The surface this binder covers is a patchwork of helices and loops, where exposed tyrosines sit among charged arginine, lysine and glutamate side chains. It belongs to a PIN family toxin component of a toxin-antitoxin system from Candidatus Bipolaricaulota.

The target sequence: MKSVSSNAMLTVVVDTNIWVSTLIKPRGYYAQLLKEIIDRGKLFTAEEILAEAREVVLRSRIRTRYHLTEALIDRALAEARTYATIVSDLPQINVVAGDPDDNIIVACAIKAKAQYVVSYDPHLTTLKEYQGIKILTPEQFVPILRGSTP

The starting design, a 94-residue minibinder: MKNMTLDEAIFELGKLMEEDDDAAIDAYDEVQNLAEAKYYPDADGEPDPAFEASYKEVLPEIQELLERAKKKSPEERKEALAAIVEVVERHRKQ

Predicted starting complex, target first:
Amino acid sequence: MKSVSSNAMLTVVVDTNIWVSTLIKPRGYYAQLLKEIIDRGKLFTAEEILAEAREVVLRSRIRTRYHLTEALIDRALAEARTYATIVSDLPQINVVAGDPDDNIIVACAIKAKAQYVVSYDPHLTTLKEYQGIKILTPEQFVPILRGSTP
Amino acid sequence: MKNMTLDEAIFELGKLMEEDDDAAIDAYDEVQNLAEAKYYPDADGEPDPAFEASYKEVLPEIQELLERAKKKSPEERKEALAAIVEVVERHRKQ
Repeated sequence: MKSVSSNAMLTVVVDTNIWVSTLIKPRGYYAQLLKEIIDRGKLFTAEEILAEAREVVLRSRIRTRYHLTEALIDRALAEARTYATIVSDLPQINVVAGDPDDNIIVACAIKAKAQYVVSYDPHLTTLKEYQGIKILTPEQFVPILRGSTP
Repeated sequence: MKNMTLDEAIFELGKLMEEDDDAAIDAYDEVQNLAEAKYYPDADGEPDPAFEASYKEVLPEIQELLERAKKKSPEERKEALAAIVEVVERHRKQ
């Protein structure tokens, strides 16, 4: 809970890769980034995004390397649904040609009216902005999150 | 070719990791540890200017190794990916 939840609250969508990283390294860099986003703003996602992250982390070698089970991952995703706001009925867009997963990220941000998409996918970040939504890498976003000048 | 950022390196390694390549998983893990050290250092929480300078030196080396790895078969890329791990570890030893 935020004591100043009505401020110029940062509204953020993170791409699937950040969810994947958080699921496999729940105390790592991207998990800490998500925690900061939740502490200082509002995180949005969609079932399509979470489903893709789930599919990736349960692949055989990744699952074995990080000792992941469906039960562990489904519990983590259920927790994610408590701290992230799920948007549905995403618009059909084609911002990144030939990449439906990246288009879903942008569609989620449009539906949520989010200010930011955070991604380290160059297909997304080279856009820099779409319909007023700023698309930033984690390196670019962290100073904004912390109130530092970029 | 433009200079690769740390985020771009993590993206490329993540793609290789998703192909269930053990060497890519190790490299992905280590490059993420580098990002963590940069943005979430120990309890002090402040980035070190000396770390930032060393960080800029290590990224071109990672980029070269990644570009070689991307053009090789899974068997052939293992040395390049293992070299990425060694580059990151050498940097972190200070």

Every structure and binding outcome here comes from computation, and none is measured in a lab. Each candidate is built on the baseline, meaning the best design so far, and compared with it.

The first change is Glu18Leu, in the binder's first helix, where the glutamate only grazes the target's Asn17, Val56 and Arg59. The variant is predicted to bind about as strongly as the baseline, which stays in place. Leucine just brushes Val56 and Arg59, so the position is probably too peripheral for this swap to matter.

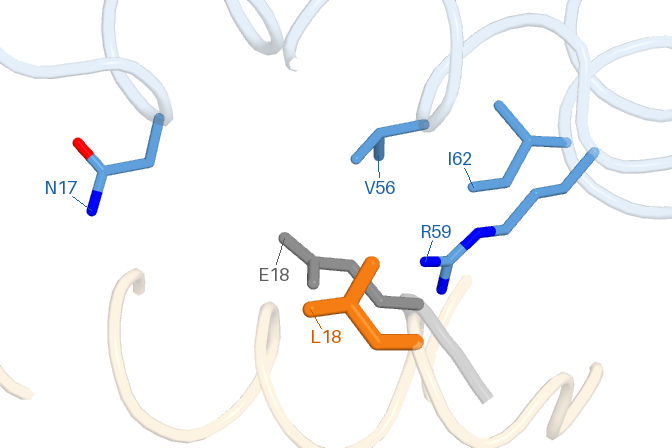
Glu18Leu near target Asn17, Val56 and Arg59, with the old side chain in gray, the new one in orange and target residues in blue. Only one of the repeated predictions is pictured each time, with dashes for its possible hydrogen bonds; some don't hold up in repeat predictions, and the text doesn't count them.

Asp26Phe, in the binder's second helix, replaces an aspartate that forms a salt bridge with target Arg65. The computed verdict is a severely impaired binder. No reliable bound arrangement emerges, so there are no new contacts to inspect. Losing the charge pair is a plausible cause, though the ring's bulk may also contribute.

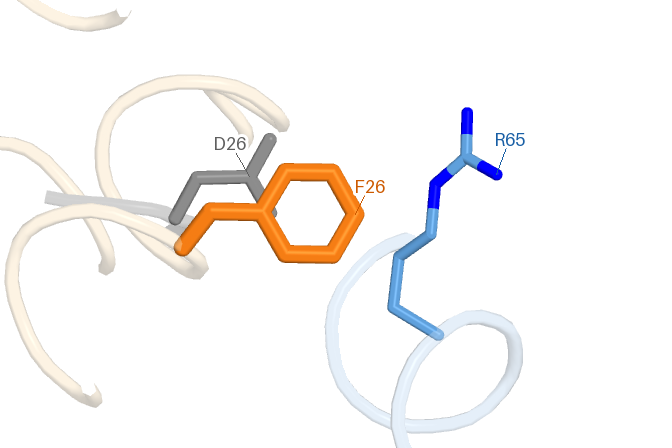
Asp26Phe beside target Arg65.

Ile10Trp enlarges a first-helix residue that rests against target Tyr30 and Tyr120. Next to the baseline, this candidate is predicted to bind worse. Tryptophan meets the same tyrosines, so the contacts alone do not explain the loss. The space may simply suit a compact side chain.

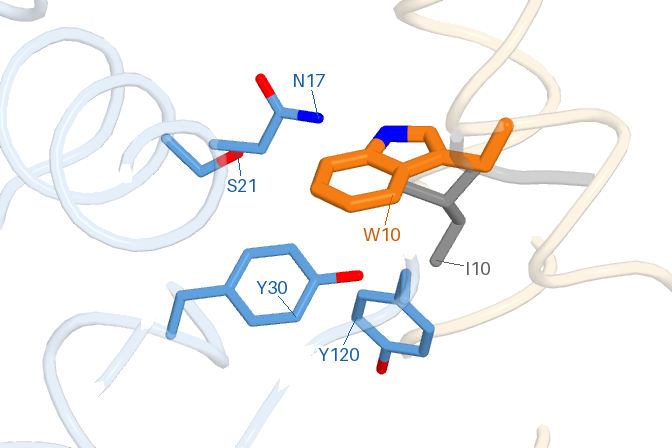
Ile10Trp with target Tyr30 and Tyr120.

Ile25Val trims a second-helix residue lying against target Arg61, Arg65 and Tyr66. The prediction is a probable wash, and isoleucine stays. Valine reaches only Arg65, which suggests that isoleucine's other contacts add little.

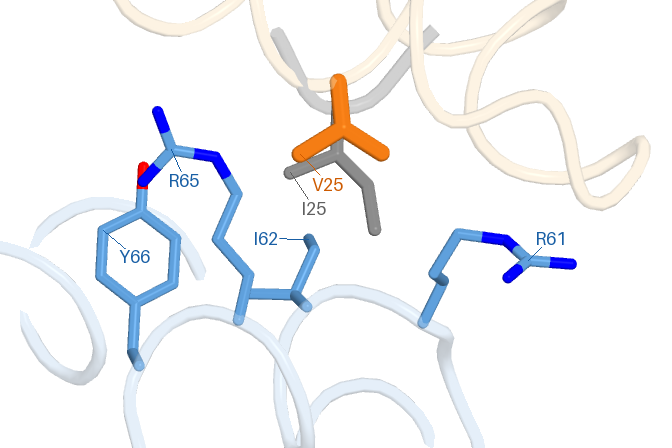
Ile25Val among target Arg61, Ile62, Arg65 and Tyr66.

Ile25Tyr puts an aromatic ring in place of that same isoleucine. For modelled binding, the change is beneficial, and it becomes the baseline. Tyrosine keeps target Arg61, Arg65 and Tyr66 and adds Ile62. Elsewhere, the backbone of binder Leu6 gains a hydrogen bond to target Glu139, while binder Met17 leaves Ile62 and binder Asp29 loses its salt bridge to target Lys25. A broad ring probably covers this patch better, since arginines offer flat faces and long carbon stems to lie against.

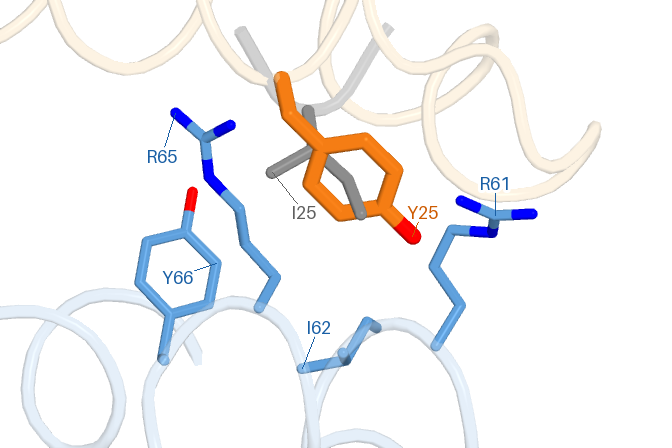
Ile25Tyr among target Arg61, Ile62, Arg65 and Tyr66.

Next comes Asp20Gln + Tyr39Phe. In the baseline, the binder's loop residue Asp20 forms a salt bridge with target Arg61. Tyr39, in its second helix, touches target Tyr29 and hydrogen bonds to target Glu139. In simulations, the variant is predicted to bind less favorably, and it is set aside.

Gln20 still touches Arg61 and bonds to it through the backbone, but the charge pair is gone. Phe39 picks up target Val142 and loses the hydroxyl's bond, while binder Leu6 and Asp7 each give up a contact with Glu139. Either change could be responsible.

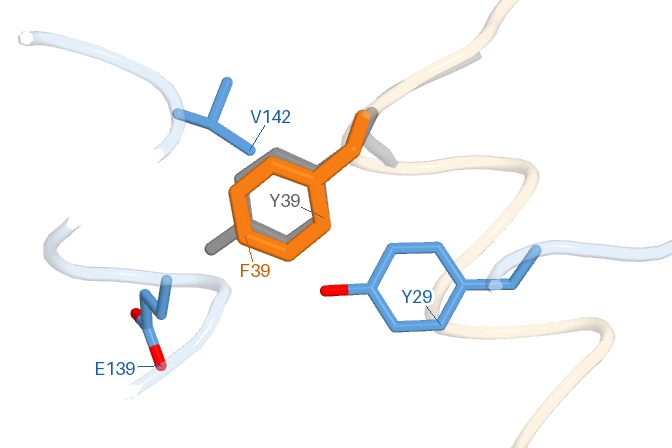
Tyr39Phe with target Tyr29, Glu139 and Val142.

Tyr28His + Asp29Asn alters neighbors in the binder's second helix. Tyr28 hydrogen bonds to target Ser21, and Asp29 now pairs with target Arg65 and hydrogen bonds to target Tyr66. This variant is expected to bind less strongly than the baseline. His28 only skims target Ser21 and Tyr120. Asn29 trades its partners for a hydrogen bond to target Lys25, which binder Asn33 also reaches. The smaller ring and the missing charge are both plausible costs.

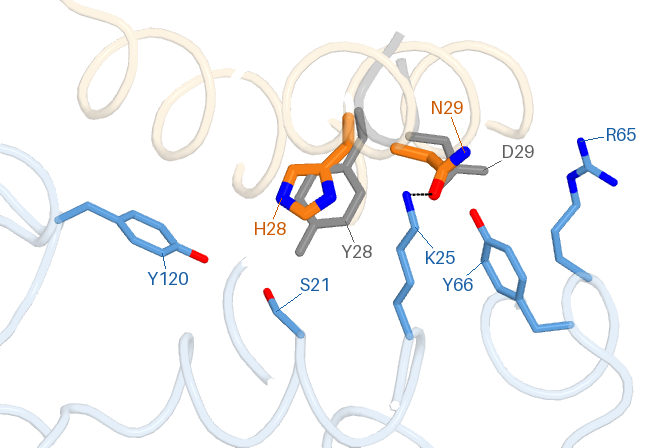
Tyr28His + Asp29Asn with target Ser21, Lys25, Arg65 and Tyr66.

In Glu36Thr + Tyr39Phe, the binder's Tyr39 again loses the hydroxyl facing target Glu139. Glu36, a helical turn away, lies against target Gly28 and Tyr29 and hydrogen bonds to target Gln32. The computed verdict is an equivalent binder, so the baseline stands.

Thr36 touches Tyr29 and bonds to its backbone, and Phe39 stays against Tyr29 and Glu139. The hydroxyl looks dispensable here. That casts suspicion on Asp20Gln in the earlier pair, although threonine could be compensating for a loss.

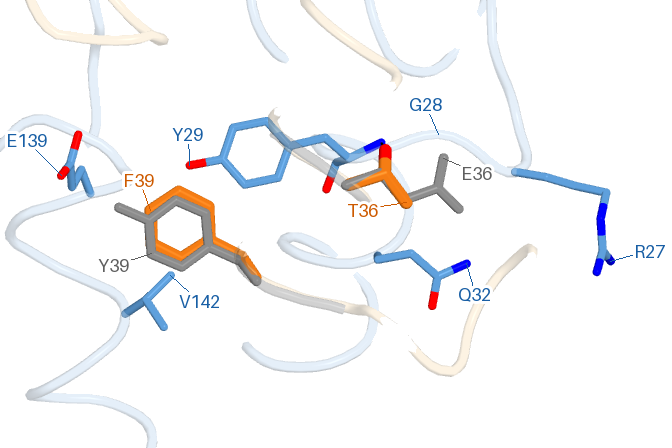
Glu36Thr + Tyr39Phe with target Gly28, Tyr29, Gln32 and Glu139.

Phe11Ala removes a first-helix ring that spans the target's Tyr120, Asp121 and Pro122. Compared with the baseline, the variant is expected to bind worse. Alanine retains only Tyr120, so the ring's wider coverage of this loop probably matters.

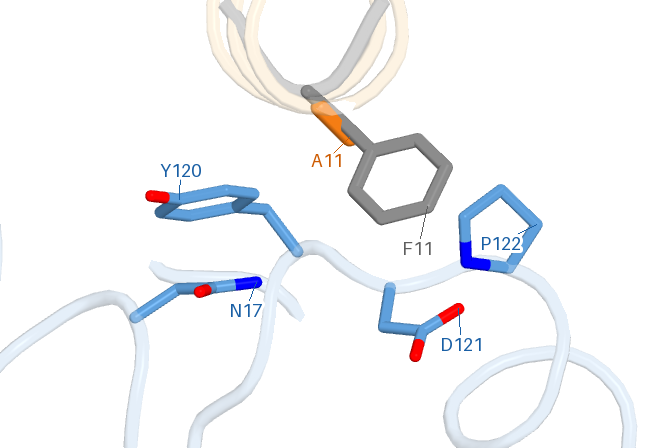
Phe11Ala beside target Tyr120, Asp121 and Pro122.

Ala35His enlarges a small second-helix residue that touches target Tyr29. The prediction is a probable impairment. Histidine keeps Tyr29 and reaches target Glu139, but binder Tyr39 loses its hydrogen bond to that glutamate. A rigid, polar ring may disturb the local arrangement.

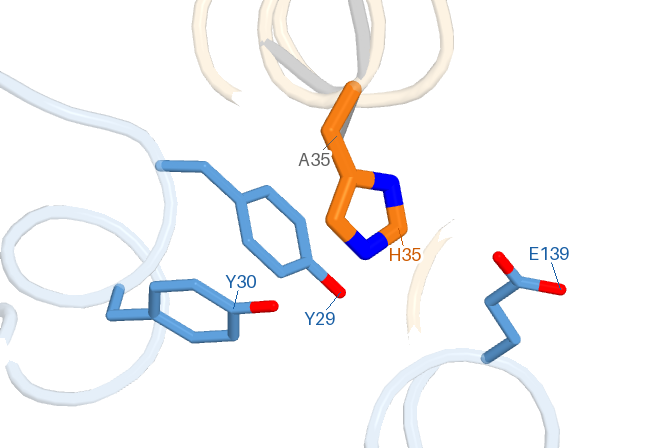
Ala35His with target Tyr29, Tyr30 and Glu139.

Glu36Trp replaces the binder glutamate that sits on target Gly28 and Tyr29 and bonds to target Gln32. For predicted binding, the change is strongly detrimental. Tryptophan touches the same residues without the hydrogen bond. Other contacts vanish too: binder Tyr40 with target Leu33 and, on the binder's first helix, Leu6 and Asp7 with target Glu139 and Thr137, respectively. Such scattered losses suggest that the bulky ring nudges the binder out of position.

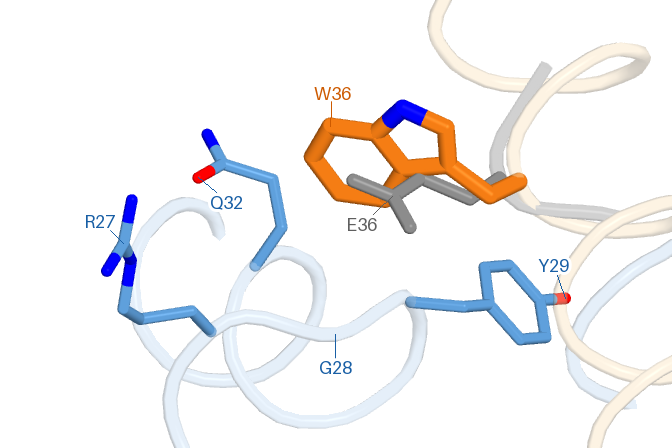
Glu36Trp with target Gly28, Tyr29 and Gln32.

Tyr28Trp + Ala35Leu changes the binder tyrosine that bonds to target Ser21 and the alanine beside target Tyr29. In simulations, this candidate is predicted to bind more favorably, and both changes join the baseline.

Trp28 spreads across target Ser21, Ile24, Lys25 and Tyr66. Leu35 touches Tyr29 and target Glu139 and, unlike histidine, leaves binder Tyr39's hydrogen bond intact. Binder Asp29 regains its salt bridge to Lys25 and Tyr39 reaches target Val142, though binder Glu36 leaves target Gly28. More buried nonpolar surface is the likely benefit, but neither change can be credited alone.

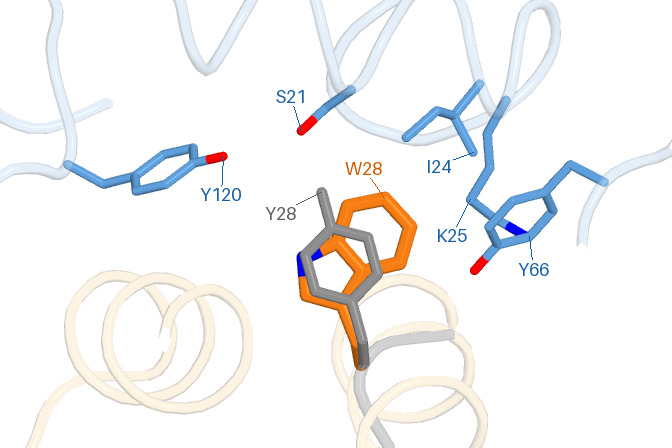
Tyr28Trp among target Ser21, Ile24, Lys25 and Tyr66.

Asp20Gln + Tyr39Phe returns on this baseline, where binder Asp20 still pairs with target Arg61 and binder Tyr39 contacts target Tyr29, Glu139, Val142 and Arg146. The variant is predicted to bind far less strongly. Gln20 finds no lasting partner, Phe39 loses Glu139 entirely, and the binder shifts on the target, with its Asp7 detaching from target Thr137. The removed polar interactions may help hold the binder's orientation, though their roles cannot be separated.

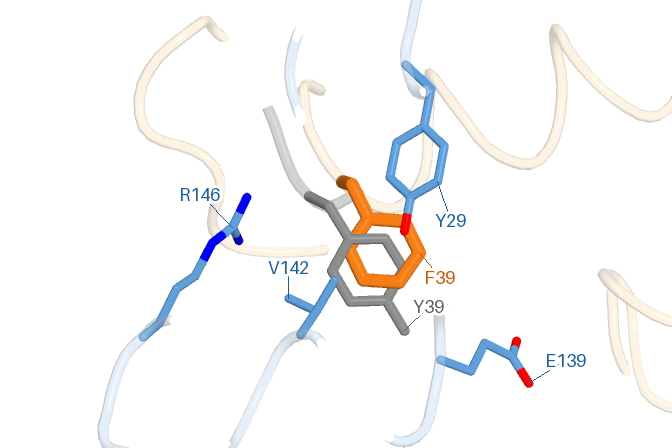
Tyr39Phe with target Tyr29, Glu139, Val142 and Arg146.

Asp7Ser shortens a first-helix residue nestled against target Tyr120, Thr137, Pro138 and Glu139. The aspartate hydrogen bonds to Thr137 and to Glu139's backbone, but also sits near that glutamate's negative charge. The computed verdict is an impaired binder.

Serine bonds to target Tyr30 and Glu139 but loses Thr137, while binder Leu6, Leu35 and Tyr39 each lose an interaction with Glu139. The network around the aspartate apparently outweighs any charge repulsion.

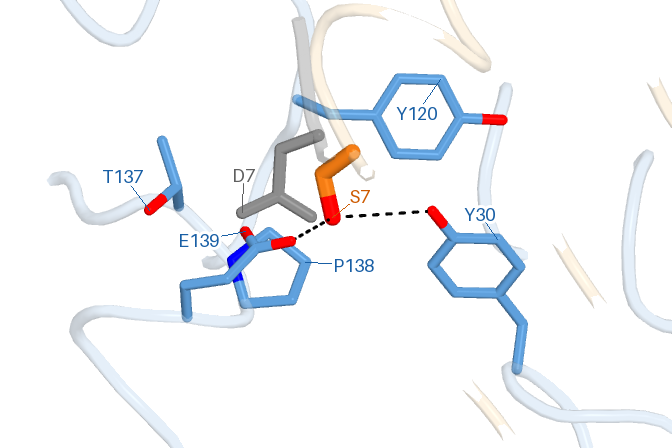
Asp7Ser with target Tyr30, Tyr120, Thr137, Pro138 and Glu139.

Phe11Tyr + Glu36Thr adds a hydroxyl to the binder ring covering target Tyr120, Asp121 and Pro122, and shortens the glutamate that meets target Tyr29 and Gln32. Next to the baseline, it is predicted to bind equally well, and it is not kept. Tyr11 covers the same loop, Thr36 bonds to Tyr29's backbone, and binder Tyr25 regains contact with target Arg61. Both replacements appear to be workable substitutes, at least together.

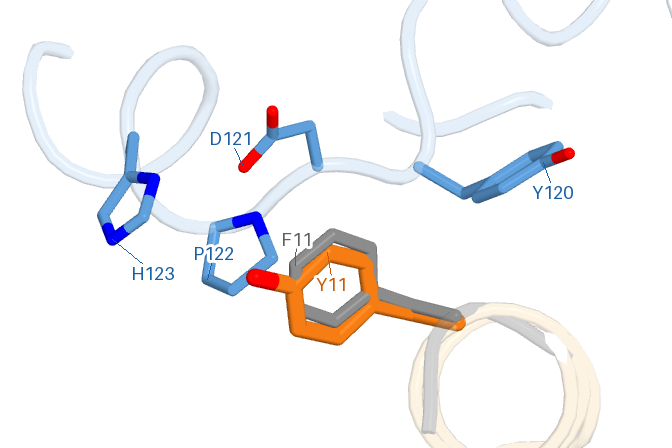
Phe11Tyr beside target Tyr120, Asp121, Pro122 and His123.

The best design overall carries Ile25Tyr + Tyr28Trp + Ala35Leu. It is predicted to bind far better than the starting design, with a confidently modelled interface.

Its sequence: MKNMTLDEAIFELGKLMEEDDDAAYDAWDEVQNLLEAKYYPDADGEPDPAFEASYKEVLPEIQELLERAKKKSPEERKEALAAIVEVVERHRKQ

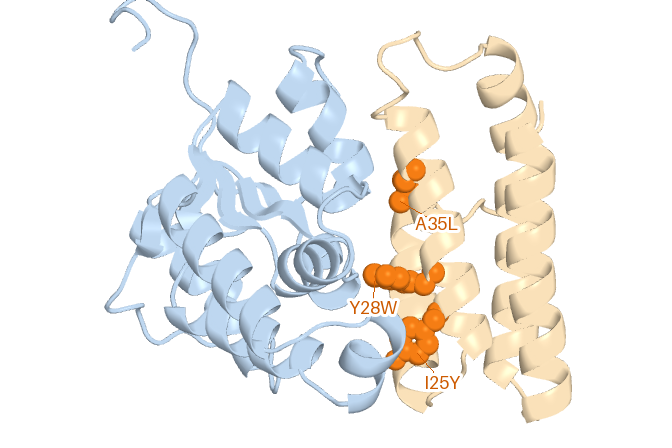
The whole final complex, with the target in pale blue, the binder in pale orange and the side chains of Ile25Tyr, Tyr28Trp and Ala35Leu as orange spheres.

For this target, the predictions favor a binder whose second helix combines broad packing with acidic partners for the target's positive charges. That means tyrosine at binder position 25, against target Ile62, Arg65 and Tyr66, and tryptophan at 28 together with leucine at 35. Aspartates at binder positions 20, 26 and 29 pair with target Arg61, Arg65 and Lys25, and every candidate that replaces one, alone or in a pair, is predicted to fare worse.

On the binder's first helix, the predictions favor aspartate at 7, a compact nonpolar residue at 10 and an aromatic ring at 11. At 39, tyrosine is the safer choice, since phenylalanine is tolerated in only one pairing. The changes to avoid are tryptophan at 10 or 36, phenylalanine at 26, histidine at 35, and cutting back to serine at 7 or alanine at 11.